A nanobody against a bacterial DUF4256 domain-containing protein

The surface this nanobody covers on its target, a bacterial DUF4256 domain-containing protein, is formed mainly by two helical stretches and an adjoining loop. It offers charged side chains, a tryptophan and exposed backbone groups. All structures and binding outcomes described here come from computation, not measurement.

Target sequence: MLSLLKARFEKNVNRHRGLAWADVQAKLEANPEKLWSLQEMDKTGGEPDVVGYDDKTGEYLFYDCSAESPKGRRSVCYDKEALEARKENKPKNSATALAADMGISLLTEEEYRNLQEFGKYDTKTSSWVHTPAAIRKLGGAIFCDRRYGHVFLYHNGADSYYAARGFRGSLRV

Starting nanobody: QLQLVESGGGLVQAGGSMRLSCAASRNIIGDFVGWHRQAPGKQRELVAKITEYSTGYADSVKGRFTISRDNTKNTVYLQMNSLKVEDTAVYYCAAYDPDTTESYWGQGTQVTVSS

Backbone model:
């Protein structure tokens, strides 16, 4: 896993302004449980990479940086409650359940927009983002994509799912 | 705030069994809860995890360790069977709250497996 992340880091220097791989590697080696979560992100097609550093906590920020929504995490509704409420055509899983099992969090809208500053993501797919409680309690959930050179936030029922919709996660190390 | 308190550690003969408990100060069904261990001079490793949806194990303990929970007691358990000397470590319970992105760790409990 470390050699894969190193190669990805070196190939995508625009994501890591001011960061040194040696420092990232030291943090990953000190936190092997976070390496496990990164391996789960990569196995599902997320291509995780470091995109920032939080000076206040001393943590590196990893996002799923695959060009499109991670292939192994598509055809999911938003959460388990929405999945269980479906009477027919239930998807096999939900975004928040998969994220919980991987030990990661869904990107917030703000984090998603930050990701889009590093490149063009979700030009053919879309990704669920963290849905505020006020929206979710009314039955909805939110997702983002990139169309016409612009990033969009839109909504659907939390129980909806599509072959071209997955989710992207974040992880702090 | 979440407090985690491990108990159940101690000395056990190789081939024996032991059950660890992790008592939480709140409901943790929605958290990623893991048992971790750190042997002297080694890096900490995740040996078992439980979420609302599934369980998982490190290859080194698969088939010997079982993670479970009792939601009425806010407690997660690690049943350790067929113990080996190399299982000697401090065992930590940890929880990750995906909504707040906060991680919480217990103080650990020592497990010593003698030959």
């Amino acid at each position: 896993m470390l050699s894969l992340l190193k190669a990805r880091f070196e190939k995508n220097v625009n994501r890591h302004r001011g960061l040194a791989w040696a420092d990232v590697q030291a943090k990953l080696e000190a936190n092997p449980e976070k390496l496990w979560s990164l391996q789960e992100m990569d196995k599902t097609g997320g291509e995780p990479d470091v995109v920032g550093y939080d000076d206040k906590t001393g943590e590196y920020l990893f996002y799923d940086c695959s060009a499109e929504s991670p292939k192994g995490r598509r055809s999911v509704c938003y959460d388990k409650e929405a999945l269980e409420a479906r009477k027919e055509n239930k998807p096999k899983n939900s975004a928040t359940a998969l994220a919980a099992d991987m030990g990661i969090s869904l990107l917030t809208e703000e984090e998603y927009r930050n990701l889009q500053e590093f490149g063009k993501y979700d030009t053919k797919t879309s990704s669920w983002v963290h849905t505020p409680a006020a929206i979710r309690k009314l039955g909805g959930a939110i997702f983002c994509d990139r169309r016409y050179g612009h990033v969009f936030l839109y909504h659907n029922g939390a129980d909806s799912y599509y072959a071209a919709r997955g989710f992207r996660g974040s992880l702090r190390v | 705030q979440l407090q985690l308190v491990e108990s159940g550690g101690g000395l056990v003969q190789a081939g024996g069994s032991m059950r660890l408990s992790c008592a939480a100060s709140r409901n943790i069904i929605g958290d990623f809860v893991g048992w971790h261990r750190q042997a002297p001079g080694k890096q900490r490793e995740l040996v078992a995890k439980i979420t609302e949806y599934s369980t998982g194990y490190a290859d080194s303990v698969k088939g010997r360790f079982t993670i479970s929970r009792d939601n009425t007691k806010n407690t997660v358990y690690l049943q350790m069977n067929s113990l080996k000397v190399e299982d000697t470590a401090v065992y930590y319970c940890a929880a990750y709250d995906p909504d707040t992105t906060e991680s919480y760790w217990g103080q650990g409990t020592q497990v010593t497996v003698s030959s």

Residues are numbered sequentially along each chain, not by an antibody scheme. In the starting model, the binder's CDR2 gathers around target Asp101, while CDR3 lies against the target loop from Gly103 to Ser105. Binder Phe32 in CDR1 and Leu46 in the framework rest on target Trp36, and framework Arg44 forms a salt bridge with target Glu33.

1. K49R changes a CDR2 lysine that forms a salt bridge with target Asp101 and hydrogen bonds to its backbone. Predicted binding is essentially unchanged, so the starting design stays. Arginine keeps the salt bridge and lies against Asp101, but gives up the backbone bond. Elsewhere, binder Arg44 meets target Pro32, and binder Ser103 hydrogen bonds to target Lys34. Either long, positive side chain seems to serve here.

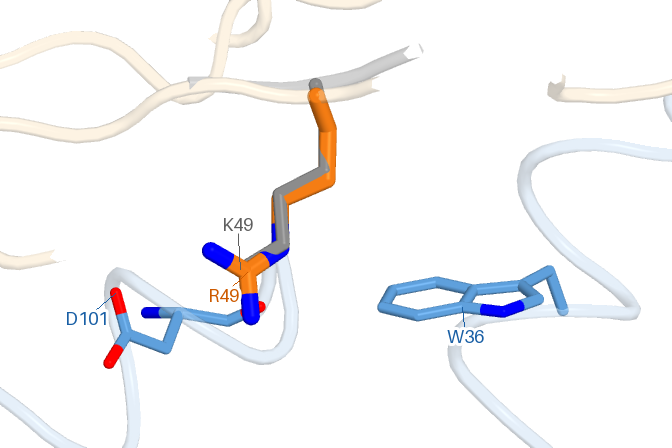
K49R beside target Trp36 and Asp101, with the old side chain in gray, the new one in orange and target residues in blue. Only one of the repeated predictions is pictured each time, with dashes for its possible hydrogen bonds; the text goes by what most predictions agree on, which may be fewer bonds.

2. Y96T replaces a CDR3 tyrosine that rests on target Gly103 and Ile104 and hydrogen bonds to Ser105. The mutation is predicted to weaken binding greatly and is dropped. The variant cannot be placed reliably on the target, so its contacts are unknown. Threonine also carries a hydroxyl, but is probably too short to reach the same partners.

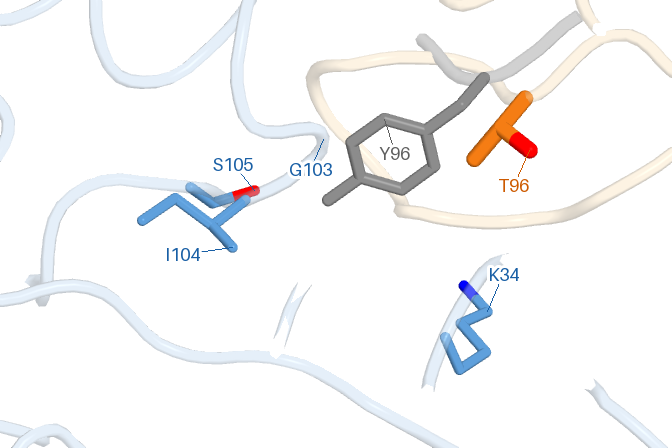
Y96T with target Lys34, Gly103, Ile104 and Ser105.

3. S103D puts a negative charge in CDR3, where serine only grazes target Lys34. This is predicted to strengthen binding, and the variant becomes the best design so far. Binder Asp103 forms a salt bridge with Lys34, and another appears between binder Glu52 and target Lys80. The added attraction plausibly outweighs the cost of bringing the aspartate near the target's negative Glu59.

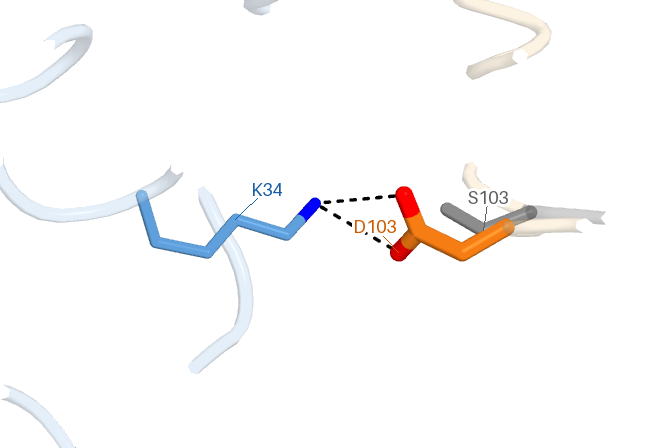
S103D with target Lys34.

4. I28V and G30N in CDR1 come together with D99N in CDR3. None of the original residues has a lasting contact with the target. Binding is predicted to strengthen, and all three mutations are carried forward with S103D. Binder Val28 and Asn30 still have no steady partner, Asn99 merely brushes target His130, and binder Thr51 loses its packing against target Asp101. These contacts do not explain the gain, and no single mutation can be credited.

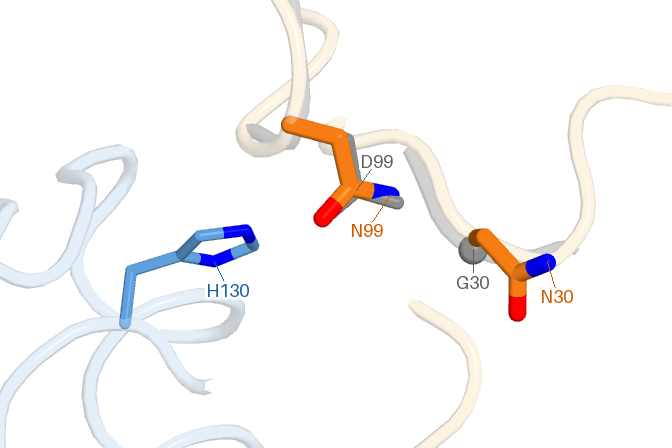
D99N and G30N with target His130.

5. P98L replaces a CDR3 proline whose backbone hydrogen bonds to target Ser105. The prediction is much weaker binding, so proline stays. Leucine keeps the backbone bond and adds contact with target Ala100 and Gly103, yet binder Tyr96 loses its hydrogen bond to Ser105. Proline restricts backbone rotation and may hold CDR3 in a shape that matters more than the extra packing.

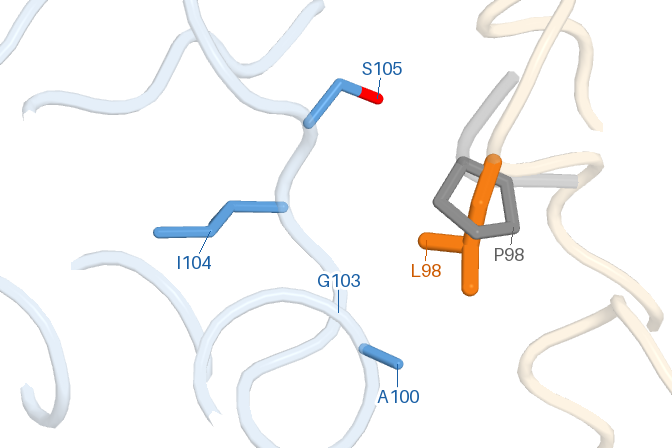
P98L with target Ala100, Gly103, Ile104 and Ser105.

6. E52R in CDR2 is combined with Y96F and T101I in CDR3. In the best design so far, binder Glu52 only skims target Lys80, binder Thr101 lightly touches target Ser105 and Arg172, and Tyr96 retains its contacts with the target loop. Together the mutations are predicted to weaken binding sharply, and none is kept. No dependable complex emerges. Phenylalanine lacks the hydroxyl available to bond with Ser105, and arginine could repel Lys80, but these effects cannot be separated from each other or from T101I.

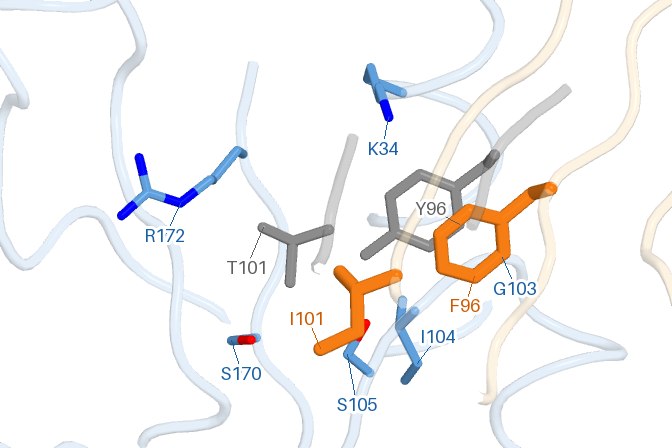
Y96F and T101I with target Lys34, Gly103, Ile104, Ser105, Ser170 and Arg172.

7. Y96L puts a branched hydrocarbon in place of the tyrosine lying along target Gly103, Ile104 and Ser105. Predicted binding weakens severely, and tyrosine is retained. The binder's position on the target is uncertain. Leucine is shorter than tyrosine and its side chain cannot hydrogen bond, which suggests that hydrophobicity alone is not enough here.

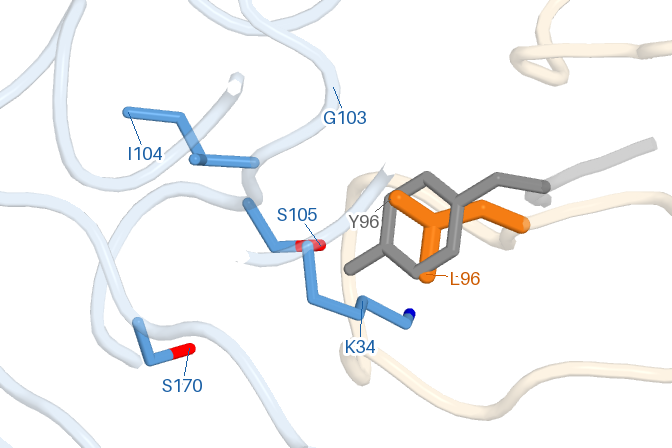
Y96L with target Lys34, Gly103, Ile104, Ser105 and Ser170.

8. Y96R exchanges the same tyrosine, with its loop packing and its bond to target Ser105, for a positive residue. The mutation is predicted to strengthen binding and joins the best design so far. Arg96 hydrogen bonds to target Ser37 and to the backbones of Glu33 and Gly103, while lying against Lys34 and Gly103. Other CDR3 contacts shift too: the backbone of binder Asn99 bonds to target Ser105, and binder Thr101 touches target Ile104 and bonds through its own backbone to Lys34. The likely advantage is a long, flexible side chain whose polar tip links the target's helix and loop. That apparently outweighs both the like charge of nearby Lys34 and the loss of that lysine's salt bridge to binder Asp103.

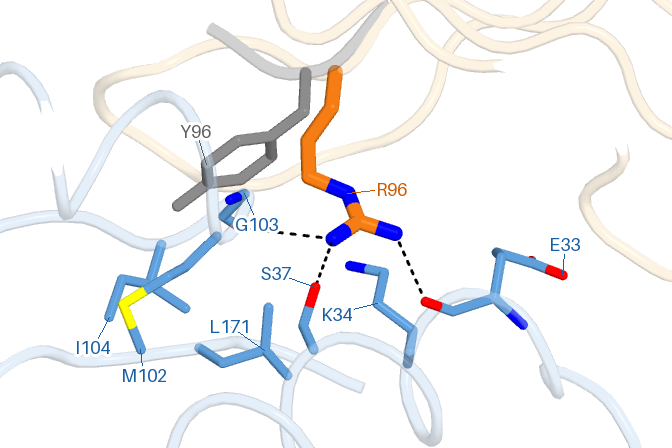
Y96R with target Glu33, Lys34, Ser37, Met102, Gly103, Ile104 and Leu171.

9. D97N removes the charge from a CDR3 aspartate that has no persistent target contact. Binding is predicted to weaken greatly, so aspartate remains. Asparagine finds no steady partner either, but binder Arg96 loses its packing on target Gly103, and the backbone bonds from binder Asn99 and Thr101 to target Ser105 and Lys34 disappear. The salt bridge from binder Asp103 returns without making up the difference. Asp97 may therefore support the shape of CDR3 from within.

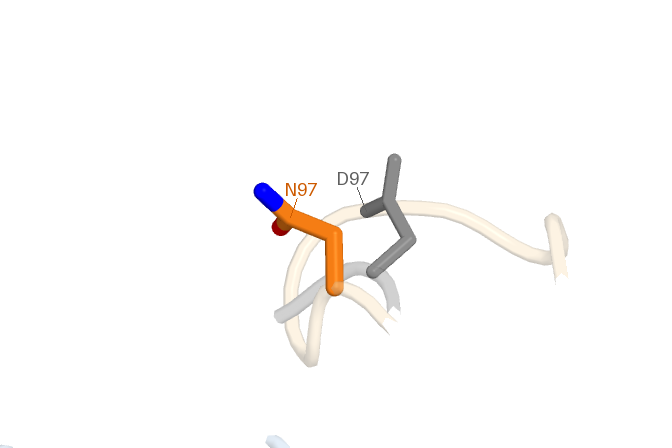
D97N, with no target residue close enough to be drawn.

10. T51H introduces a ring at a CDR2 position where threonine hydrogen bonds to target Asp101. This variant is predicted to bind far more weakly and is set aside. It yields no trustworthy bound structure. Histidine can form hydrogen bonds, but is probably too large to do so from the place threonine occupies.

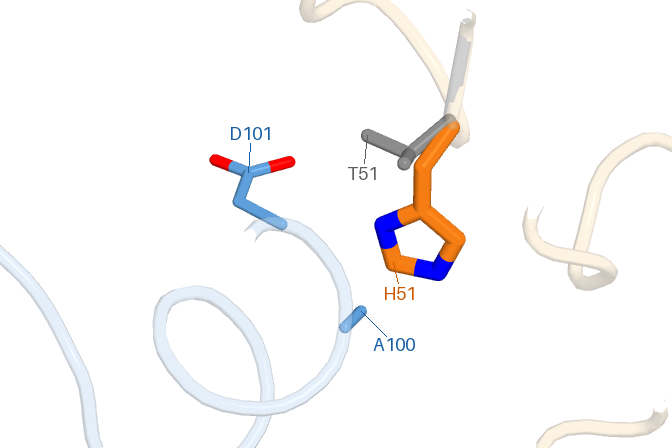
T51H, with the variant laid onto the earlier design's pose, beside target Ala100 and Asp101.

11. R96W replaces the CDR3 arginine that spans target Glu33, Lys34, Ser37 and Gly103. A large weakening of binding is predicted, and arginine stays. How the variant would sit on the target is unresolved. Tryptophan's rigid rings, with only one hydrogen bond donor, probably cannot reproduce arginine's network. Across the variants at this position, reach combined with a polar tip seems to count for more than bulk or aromaticity.

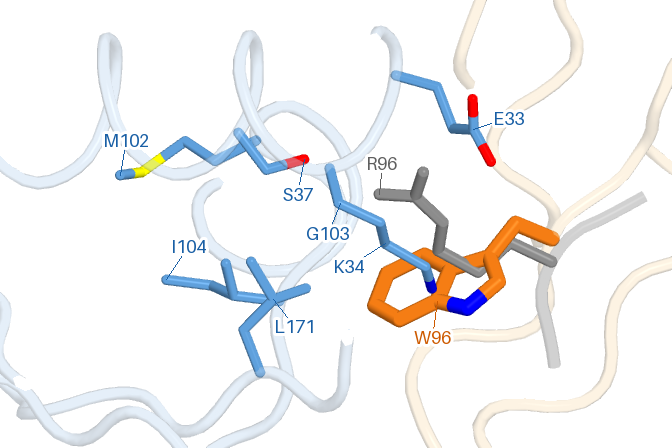
R96W with target Glu33, Lys34, Ser37, Met102, Gly103, Ile104 and Leu171.

12. S54R places a positive charge in CDR2, where serine hydrogen bonds to target Asp101. It is predicted to weaken binding substantially and is not adopted. Arg54 lies against Asp101 and forms a salt bridge with it, but binder Lys49 loses its own bridge to that residue. The two positive side chains appear to compete, so the new interaction displaces an existing one.

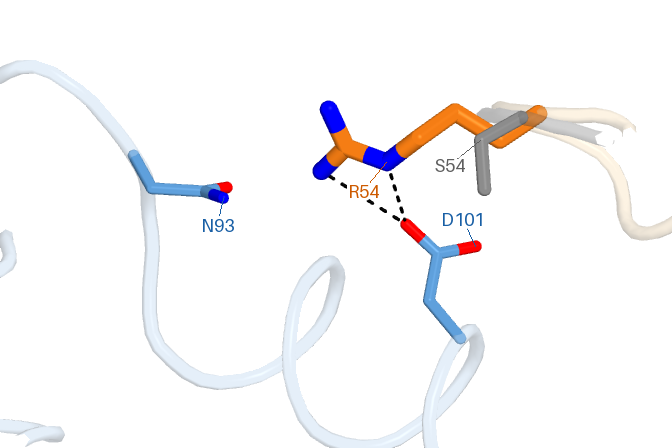
S54R with target Asn93 and Asp101.

13. T51V swaps the hydroxyl of the CDR2 threonine, a hydrogen bond partner of target Asp101, for a methyl group. Predicted binding is much weaker, and threonine is kept. Valine touches target Ala100 and Asp101 without the hydrogen bond. Binder Tyr53 loses contact with Ala100, although binder Glu52 gains a salt bridge to target Lys80. Because valine and threonine are close in size, the hydroxyl is probably what matters: covering a carboxylate without giving it a polar partner is costly.

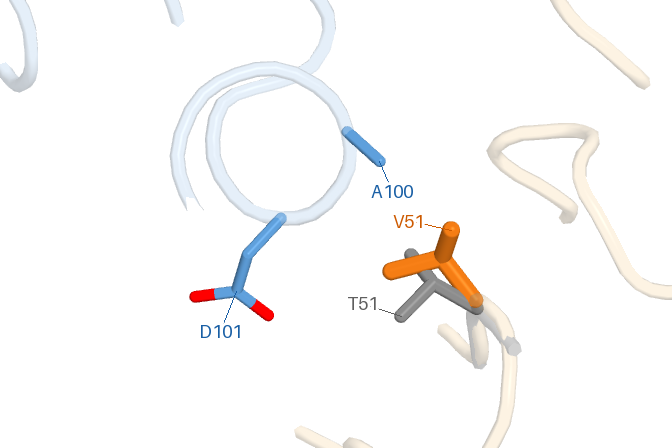
T51V with target Ala100 and Asp101.

14. S54G in CDR2 accompanies N99E and D103Y in CDR3. Beforehand, binder Ser54 bonds to target Asp101, the Asn99 backbone bonds to target Ser105, and Asp103 sits near the like charge of target Glu33. The combination is predicted to weaken binding greatly and is discarded. No reliable arrangement of the complex is found. Glycine removes a hydroxyl from beside Asp101, which may contribute, but either CDR3 mutation could also be responsible.

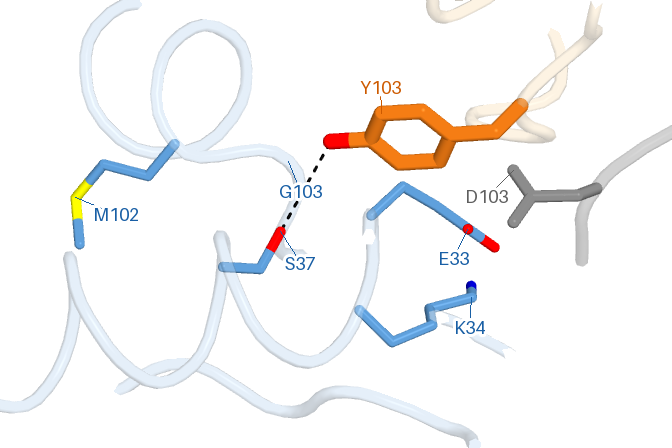
D103Y with target Glu33, Lys34, Ser37, Met102 and Gly103.

15. S54H, P98F and T101Y bring aromatic rings into CDR2 and CDR3. Binder Ser54 bonds to target Asp101, and the Pro98 backbone to target Ser105. Binder Thr101 nestles against target Ile104 and Leu171 and bonds to Lys34 and the backbone of Arg172. Binding is predicted to weaken steeply, leaving the best design so far unchanged. The new contacts cannot be read with confidence. Crowding is a reasonable guess, since each mutation enlarges a residue already in contact, but none is tested alone.

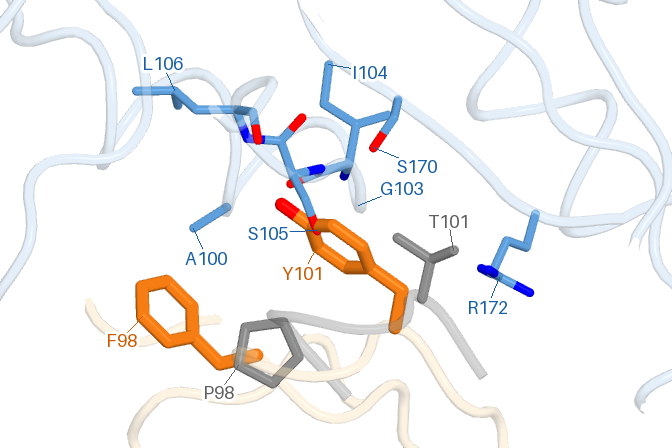
T101Y and P98F, with the variant laid onto the earlier design's pose, near target Ala100, Gly103 to Leu106, Ser170 and Arg172.

16. K49F and Y53H in CDR2 are joined by T100Q in CDR3. Binder Lys49 pairs with target Asp101, Tyr53 lies across target Lys80, Ala97 and Ala100, and Thr100 just reaches target Arg172. These mutations are predicted to weaken binding by a wide margin and are not carried forward. The model gives no clear placement for the binder. Losing the lysine's salt bridge is a plausible cause, though the other two mutations may share responsibility.

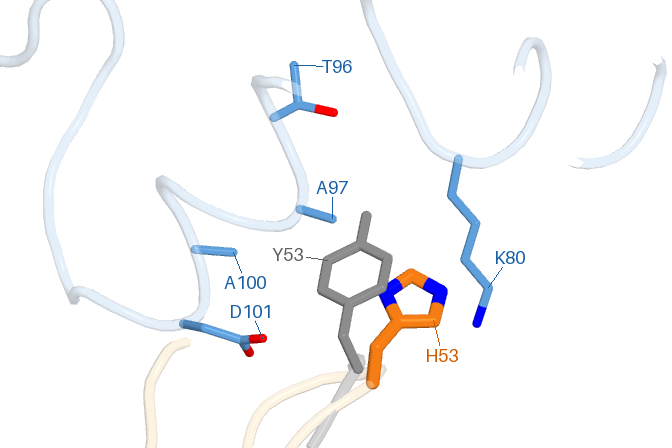
Y53H, with the variant laid onto the earlier design's pose, near target Lys80, Thr96, Ala97, Ala100 and Asp101.

The best design overall is variant 8, which carries I28V, G30N, Y96R, D99N and S103D. It is predicted to bind far more strongly than the starting nanobody, and its interface is modelled with confidence.

Final nanobody: QLQLVESGGGLVQAGGSMRLSCAASRNVINDFVGWHRQAPGKQRELVAKITEYSTGYADSVKGRFTISRDNTKNTVYLQMNSLKVEDTAVYYCAARDPNTTEDYWGQGTQVTVSS

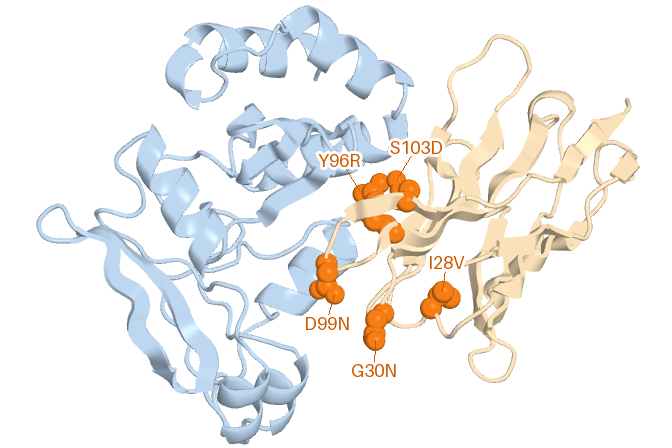
The whole final complex, with the target in pale blue, the binder in pale orange and the side chains that differ from the start as orange spheres.

The predictions favor a binder that surrounds target Asp101 with a positive side chain at position 49, either lysine or arginine, and small hydroxyl-bearing residues at 51 and 54. Beside them, binder Tyr53 covers target Lys80, Ala97 and Ala100. Binder Phe32 and Leu46 on target Trp36, and binder Arg44 and Trp105 on target Glu33, are present in both the starting and final interfaces, although no variant tests them.

In CDR3, the predictions favor a long side chain with a polar tip at 96, with arginine ahead of tyrosine. They also favor keeping Asp97 and Pro98, which probably shape the backbone that bonds to target Ser105. Aspartate is preferred to serine at binder position 103, though that comparison is made with Tyr96 present and its salt bridge is absent from the final model. Val28, Asn30 and Asn99 are supported only as a group, and Thr101 is well connected in the final model but never varied alone.

The choices to avoid in the binder, by these predictions, are threonine, leucine or tryptophan at 96, a bulky or nonpolar residue at 51, arginine at 54, asparagine at 97 and leucine at 98. On this surface, an added contact seems to be worth little if it disturbs the polar network around target Asp101 or the fit of CDR3 against the target loop.